The target is the peroxide stress protein YaaA from Clostridium saccharobutylicum, or possibly one domain of it.

Target sequence: MYSKSLYISLSKFSSFISCTFAEYKEDKIITKGTFAKMARGEMIRYMTEETIENISAIKNFNRLGYKYSEEKSNDKNIVFIR

Starting antibody Fv, with heavy chain (HC) and light chain (LC) each numbered sequentially: VH: EVQLVQSGPELKKPGASVKVSCKASGYTFTYYNINWVRQAPGQGLEWMGWILPFDGETTYADDFKGRFVFSLDTSVSTAYLQISSLKAEDTAVYYCERGNYFDNWGQGTLVTVSS VL: DIQVTQSPSSLSASVGDRVTITCITSTDVYHDLNWYQQKPGKVPKLLISGASTLQPGVPSRFSGSGSGTDFTLTISSLQPEDVATYYCLQNHGTSATFGQGTKVEIK

Co-folded model of the target and the binder:
Amino acid sequence: MYSKSLYISLSKFSSFISCTFAEYKEDKIITKGTFAKMARGEMIRYMTEETIENISAIKNFNRLGYKYSEEKSNDKNIVFIR
Amino acid sequence: EVQLVQSGPELKKPGASVKVSCKASGYTFTYYNINWVRQAPGQGLEWMGWILPFDGETTYADDFKGRFVFSLDTSVSTAYLQISSLKAEDTAVYYCERGNYFDNWGQGTLVTVSS
Amino acid sequence: DIQVTQSPSSLSASVGDRVTITCITSTDVYHDLNWYQQKPGKVPKLLISGASTLQPGVPSRFSGSGSGTDFTLTISSLQPEDVATYYCLQNHGTSATFGQGTKVEIK
Repeated sequence: MYSKSLYISLSKFSSFISCTFAEYKEDKIITKGTFAKMARGEMIRYMTEETIENISAIKNFNRLGYKYSEEKSNDKNIVFIR
Repeated sequence: EVQLVQSGPELKKPGASVKVSCKASGYTFTYYNINWVRQAPGQGLEWMGWILPFDGETTYADDFKGRFVFSLDTSVSTAYLQISSLKAEDTAVYYCERGNYFDNWGQGTLVTVSS
Repeated sequence: DIQVTQSPSSLSASVGDRVTITCITSTDVYHDLNWYQQKPGKVPKLLISGASTLQPGVPSRFSGSGSGTDFTLTISSLQPEDVATYYCLQNHGTSATFGQGTKVEIK
């Protein structure tokens, strides 16, 4: 079993934030595949390299062509689309 | 420190071609889009499109589909803008810029097209 | 492509004046709008990201507001060093569009 989302524990809150990495394929949004798996790994690397500690800074992630999508996101799930 | 260093000014005649380079340093080249932005003398900024070094994917703004081609040489962390069949209205400064937030710019390359 | 209409195209104001510049987008871009300052012969400098987030090192007299289709850059008290051309940029989805620019001058 594999996860389509990355769950991030925020140290100053007793809750988790889900990060979803999606892309357009043939005019459809998909949430799995090689790029999504690589993006989950790159988010962890980004957070470590930049000492990321808050949601605002998580939303600045933009590696591998991904960008935060406010349109597709909500309070519990932060969506990045390429 | 992130740096984008562009090639020097070009003087060309109508009908010729030009290739502007943008050499990146200070970050992992494949991680971020390279945007190209045009500014004609005394005019505003125009987004031309982007290329993603990771897989070479491109997007062109509607007005720049045709004579404008983005390319890469990842072995030297360099992006290129090629303009073919140059016209006088192509006279402009061309900027490269890193990422989706437009906060790291090259110094610009003036391309002048005149008879 | 998303259209962006920036106004005014130019303005002249006195030191200390409040200055406002607006951008209107053709479709909802949520908060995906940035503001830039460009001085002659210089590259653009990012002032405001995400409609309202002030960038490090940018004076607090600059502020951004709005969401959706209507956005405003405000300079609360114009200073001589603020003479420049200002641009908004929508960067929603996979595209981007600059406004036409606003040239700000001192009377």

Every structure and binding outcome below was computed, and none was measured.

## Design 1

Against the target, the form with HC Phe54Gly and LC Tyr30Arg was predicted to perform far worse than the reference, initially the starting Fv. No reliable complex could be modelled. HC Phe54 had rested against target Phe35, Met38 and Leu64, and LC Tyr30 against target Glu70 and Glu71. Losing either ring could have been responsible.

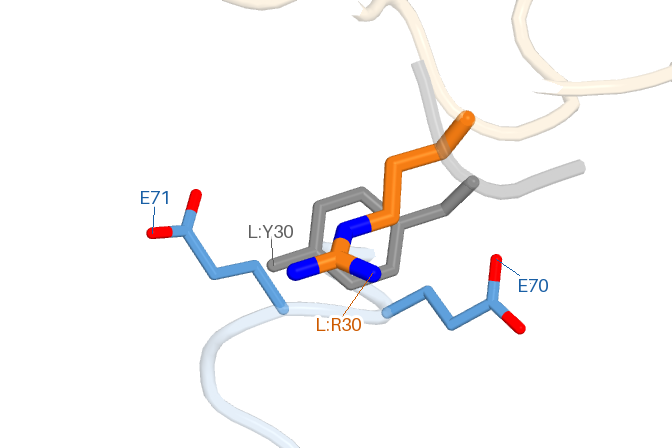
LC Tyr30Arg beside target Glu70 and Glu71, with the old side chain gray, the new one orange and target residues blue. The close-ups each come from a single predicted structure, whose polar contacts are dashed; the description keeps to bonds found in a majority of the models.

## Design 2

With HC Asn33Tyr, HC Tyr101Thr and LC Tyr30Phe introduced, predicted affinity held roughly steady. HC Tyr33 reached target Gly65 more fully, whereas HC Thr101 only grazed target Asn62 and gave up tyrosine's contact with target Asn60. LC Phe30 still lay against target Glu70 and Glu71, suggesting that the hydroxyl there was dispensable.

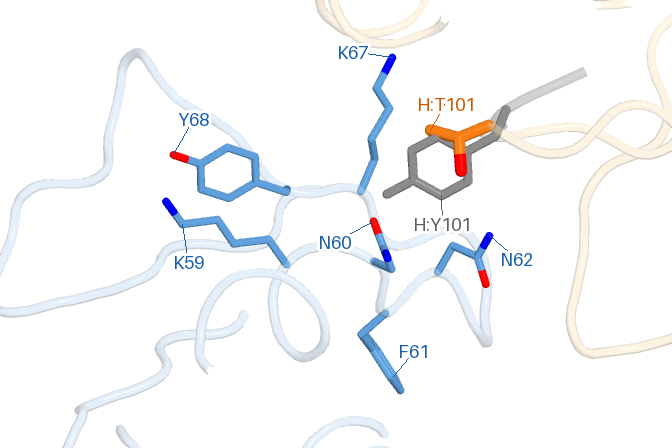
HC Tyr101Thr near target Asn60, Asn62 and Lys67.

## Design 3

The predicted outcome of LC Tyr30Leu for engagement of the target was a large loss. With no dependable model, the new contacts were unknown. Since phenylalanine had preserved the packing against target Glu70 and Glu71, this CDR-L1 position probably needed a flat aromatic ring rather than just a hydrophobic group.

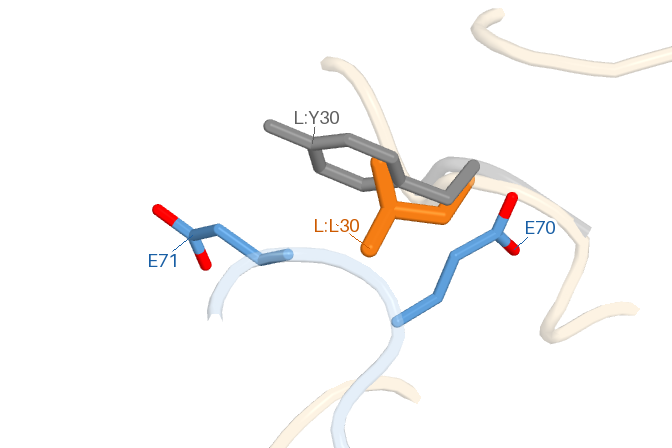
LC Tyr30Leu, overlaid on the reference pose, beside target Glu70 and Glu71.

## Design 4

Carrying HC Tyr31Arg, the binder was expected to bind much like the reference. In CDR-H1, a hydrogen bond to target Glu42 became a salt bridge, and the backbone bond to target Leu64 survived. However, arginine lost the packing against target Arg63 and approached positively charged target Arg45, which may have cancelled the benefit.

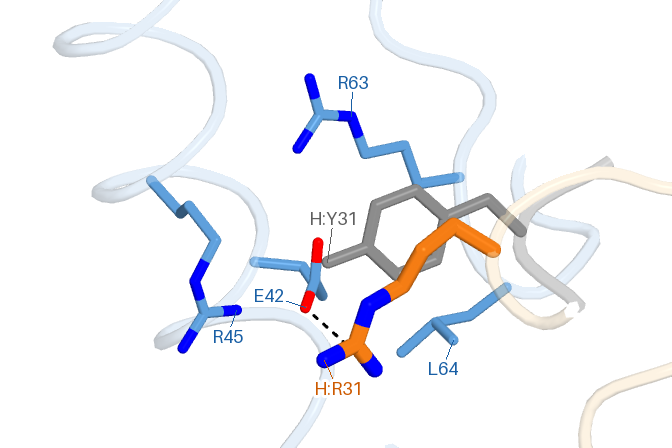
HC Tyr31Arg among target Glu42, Arg45, Arg63 and Leu64.

## Design 5

The variant with LC Tyr30Lys and LC Gly93Phe lost much of its predicted affinity. It gave no credible complex. Removing the ring beside target Glu70 and Glu71 was a plausible cause, given design 3. The effect of added bulk at LC Gly93, whose backbone had bonded to target Lys67, could not be separated.

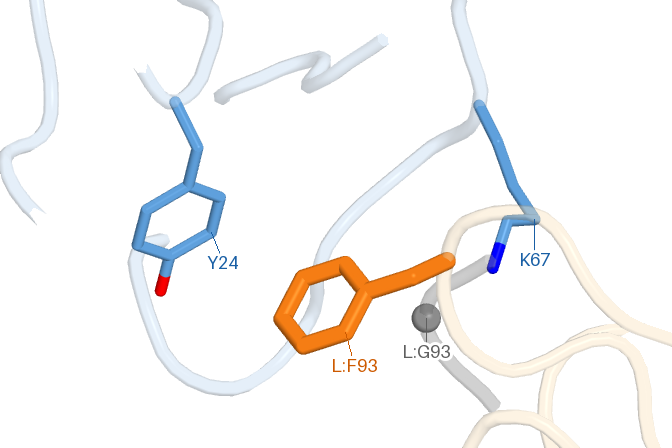
LC Gly93Phe near target Tyr24 and Lys67.

## Design 6

HC Tyr32Gln with HC Tyr101Trp probably made little difference to predicted binding. HC Gln32 traded tyrosine's packing on target Asn62 and Arg63, and its hydrogen bond to the latter, for a hydrogen bond to Asn62. HC Trp101 made no lasting contact. New contacts elsewhere, including LC His92 against target Glu71, may have compensated.

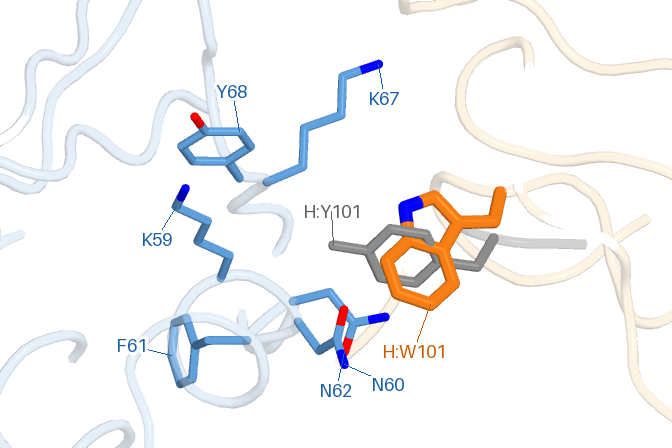
HC Tyr101Trp near target Asn60, Asn62 and Lys67.

## Design 7

Against the target, the LC Gly93Arg form was predicted to perform better than the reference. Glycine had offered only a backbone hydrogen bond to target Lys67. Arginine kept it, lay against target Tyr24 and formed salt bridges with target Asp27 and Glu71. These apparently outweighed repulsion from nearby target Lys72. This design became the reference.

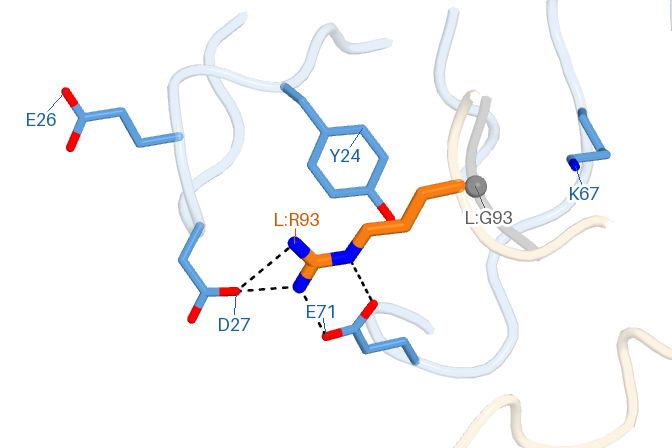
LC Gly93Arg with target Tyr24, Asp27, Lys67 and Glu71.

## Design 8

With HC Asn100His introduced, computed affinity was essentially unchanged. This CDR-H3 residue still touched target Lys67, while its hydrogen bond moved from the backbone of target Tyr66 to that of Gly65. The exchange appeared to be even, and the substitution was not retained.

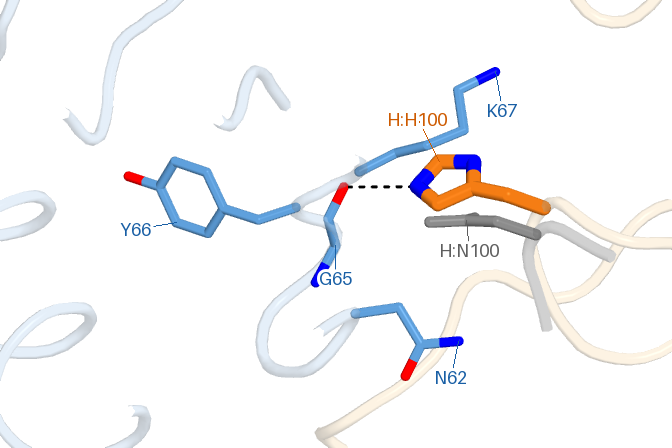
HC Asn100His near target Gly65, Tyr66 and Lys67.

## Design 9

The predicted outcome of HC Tyr31Arg together with HC Asn100His was an improvement. HC Arg31 now formed salt bridges with target Glu49 as well as Glu42, and kept the packing on target Arg63 despite their like charges. HC His100 added packing against target Asn62 and Gly65.

Each substitution had been neutral alone, although HC Tyr31Arg had been tried only without LC Arg93. The gain therefore seemed to depend on the combination or its background. Both were carried into the new reference.

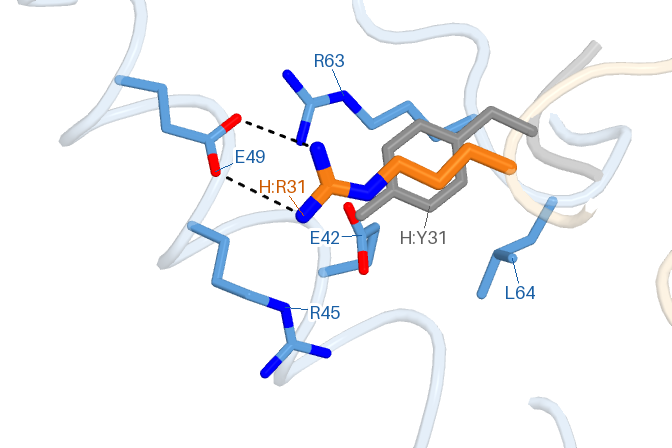
HC Tyr31Arg with target Glu42, Arg45, Glu49 and Arg63.

## Design 10

Carrying HC Tyr32Met, HC Asn33Ile and LC Asp32Gln, the binder was expected to bind better than the reference. HC Met32 preserved the packing on target Asn62 and Arg63 without tyrosine's hydrogen bond, and HC Ile33 merely brushed target Gly65. LC Gln32 exchanged a salt bridge with target Lys67 for hydrogen bonds to the backbone of target Tyr68 and Glu70.

HC Tyr101 also gained a bond to the backbone of target Lys59. No single substitution could be credited, and all three entered the reference.

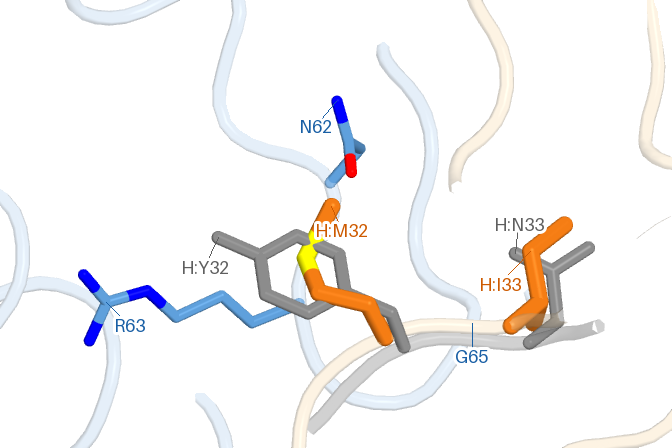
HC Tyr32Met and HC Asn33Ile beside target Asn62, Arg63 and Gly65.

## Design 11

The variant with HC Arg31Lys, LC Asn91Lys and LC Thr94Asp lost predicted affinity. HC Lys31 still paired with target Glu42 but not Glu49, perhaps because an amine spans less than a guanidinium group. LC Lys91 kept its backbone bond to target Lys67 without the packing, and LC Asp94 lost threonine's contact with target Arg82. Any of these losses could have contributed.

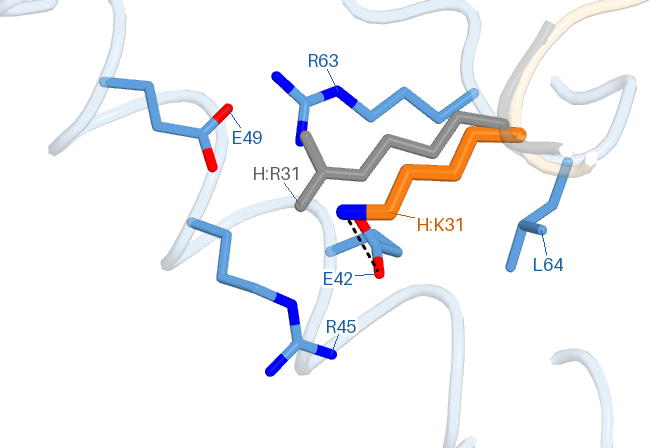
HC Arg31Lys near target Glu42, Arg45 and Glu49.

## Design 12

HC Met32Tyr, LC Gln32Asn and LC His92Tyr together probably left predicted binding where it was. HC Tyr32 restored the hydrogen bond to target Arg63, while the shorter LC Asn32 bonded to target Lys67 instead of the backbone of Tyr68 and Glu70. LC Tyr92 reproduced histidine's contacts with target Glu71. The reference was kept.

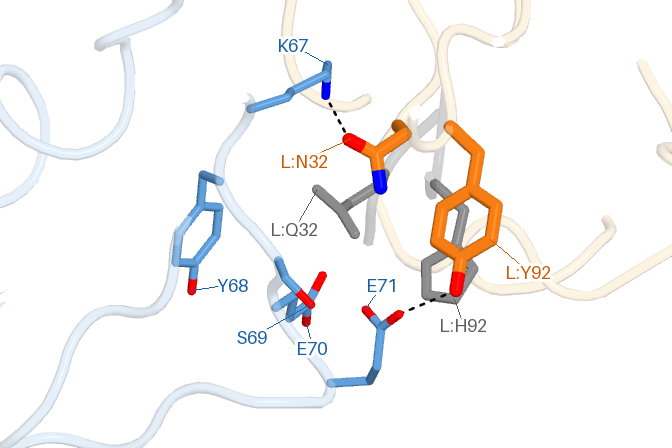
LC Gln32Asn and LC His92Tyr near target Lys67, Tyr68, Glu70 and Glu71.

## Design 13

Against the target, the form with HC Met32Glu, HC His100Val and LC Gln32Tyr was predicted to perform far worse than the reference. Its placement was too uncertain to reveal contacts. Valine could not replace histidine's hydrogen bond to target Gly65, and tyrosine may have crowded the target backbone near Glu70, but the cause remained unresolved.

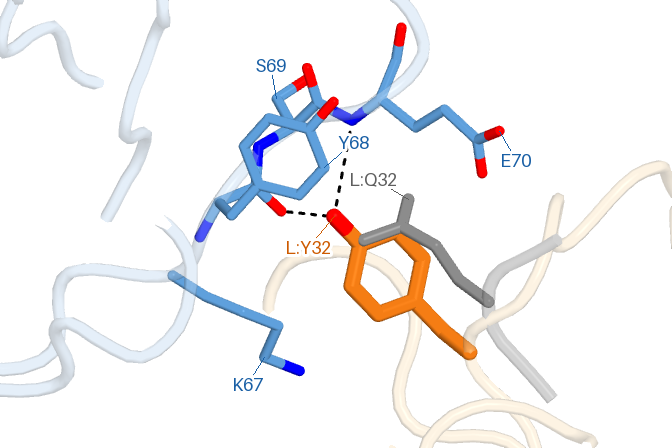
LC Gln32Tyr beside target Lys67, Tyr68, Ser69 and Glu70.

## Design 14

With HC Leu52Tyr introduced, predicted affinity fell sharply. Leucine in CDR-H2 had sat against target Leu64, and the variant yielded no trustworthy complex. The larger, more polar tyrosine probably did not fit this hydrophobic contact.

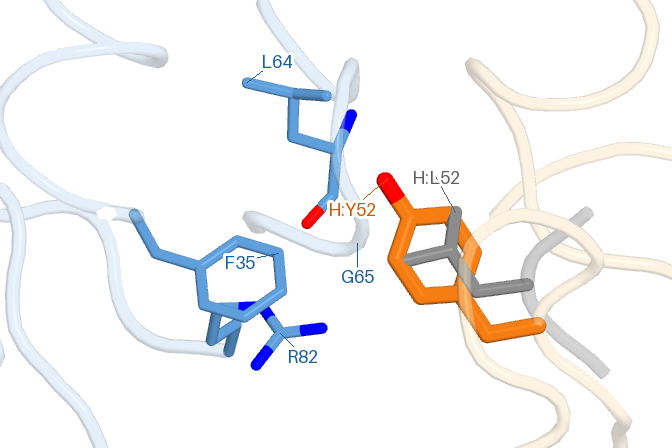
HC Leu52Tyr near target Phe35, Leu64 and Gly65.

## Design 15

The predicted outcome of HC His100Gln with LC Asn91Thr was a large loss. HC Gln100 still touched target Asn62 and Lys67, but bonded to the backbone of Tyr66 instead of Gly65. LC Thr91 kept only its backbone bond to target Lys67. Packing on target Glu42 and Glu70 was also lost elsewhere, yet these modest changes did not fully explain so large a drop.

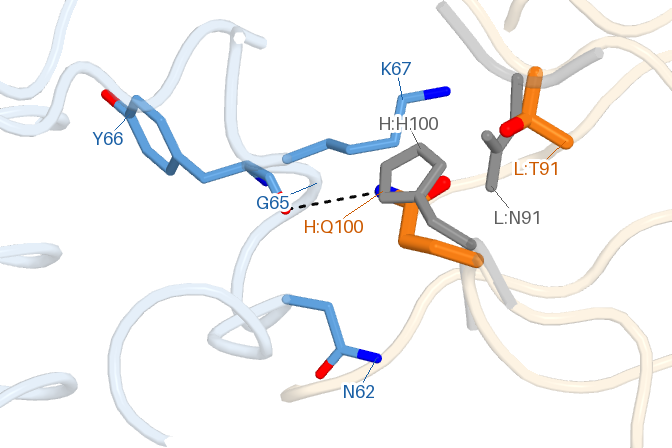
HC His100Gln and LC Asn91Thr around target Asn62, Gly65, Tyr66 and Lys67.

## Design 16

Carrying HC Phe54Ile and HC His100Asn, the binder was expected to bind far worse than the reference. HC Ile54 touched target Leu64 but no longer Phe35 or Met38. HC Asn100 lost contact with target Asn62 and bonded to the backbone of Tyr66 again. Since asparagine had matched histidine in design 8, the missing ring at HC 54 was the likelier cause, although it was not tested alone.

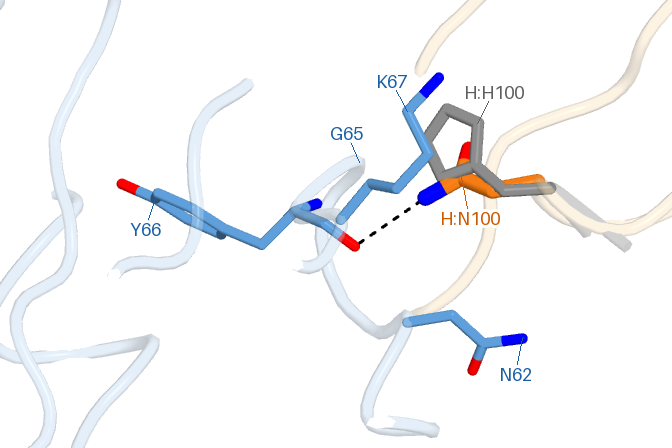
HC His100Asn near target Asn62, Gly65, Tyr66 and Lys67.

## The final design

Design 10 was the best overall, predicted to bind far better than the starting Fv, with moderate confidence in its modelled interface. It carried HC Tyr31Arg, Tyr32Met, Asn33Ile and Asn100His, and LC Asp32Gln and Gly93Arg.

Final sequence: VH: EVQLVQSGPELKKPGASVKVSCKASGYTFTRMIINWVRQAPGQGLEWMGWILPFDGETTYADDFKGRFVFSLDTSVSTAYLQISSLKAEDTAVYYCERGHYFDNWGQGTLVTVSS VL: DIQVTQSPSSLSASVGDRVTITCITSTDVYHQLNWYQQKPGKVPKLLISGASTLQPGVPSRFSGSGSGTDFTLTISSLQPEDVATYYCLQNHRTSATFGQGTKVEIK

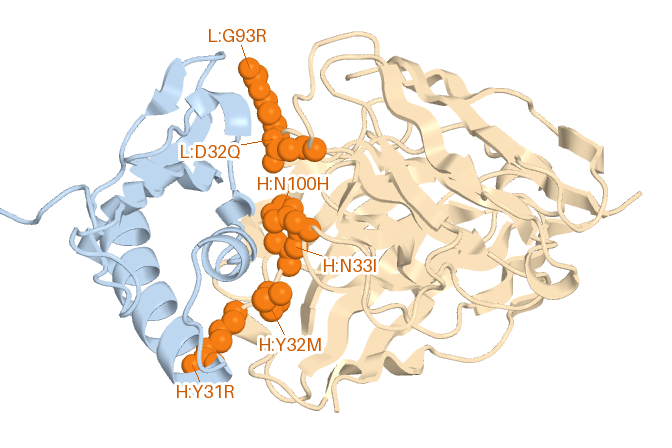
The final complex, with the target pale blue, the binder pale orange and the substituted side chains as orange spheres.

The predictions favored arginine where it could span neighboring target carboxylates: at LC 93 for Asp27 and Glu71, and, in combination with HC His100, at HC 31 for Glu42 and Glu49. They favored an aromatic ring at LC 30 against target Glu70 and Glu71, and HC Leu52 and Phe54 at the hydrophobic patch of target Phe35, Met38 and Leu64. Hydrogen bonds from HC His100, LC Gln32 and LC Asn91 engaged the target stretch from Gly65 to Glu70, while HC Asp55 and Glu57, never varied, paired with target Arg82. HC 32, HC 101 and LC 92 appeared more tolerant.

The clearest changes to avoid were leucine at LC 30 and tyrosine at HC 52, each damaging alone in the predictions. On evidence from combined substitutions only, they also argued against shrinking HC Phe54, replacing HC His100 or LC Asn91 in the final design, and trading the ring at LC 30 for a positive charge, however acidic the target surface beside it.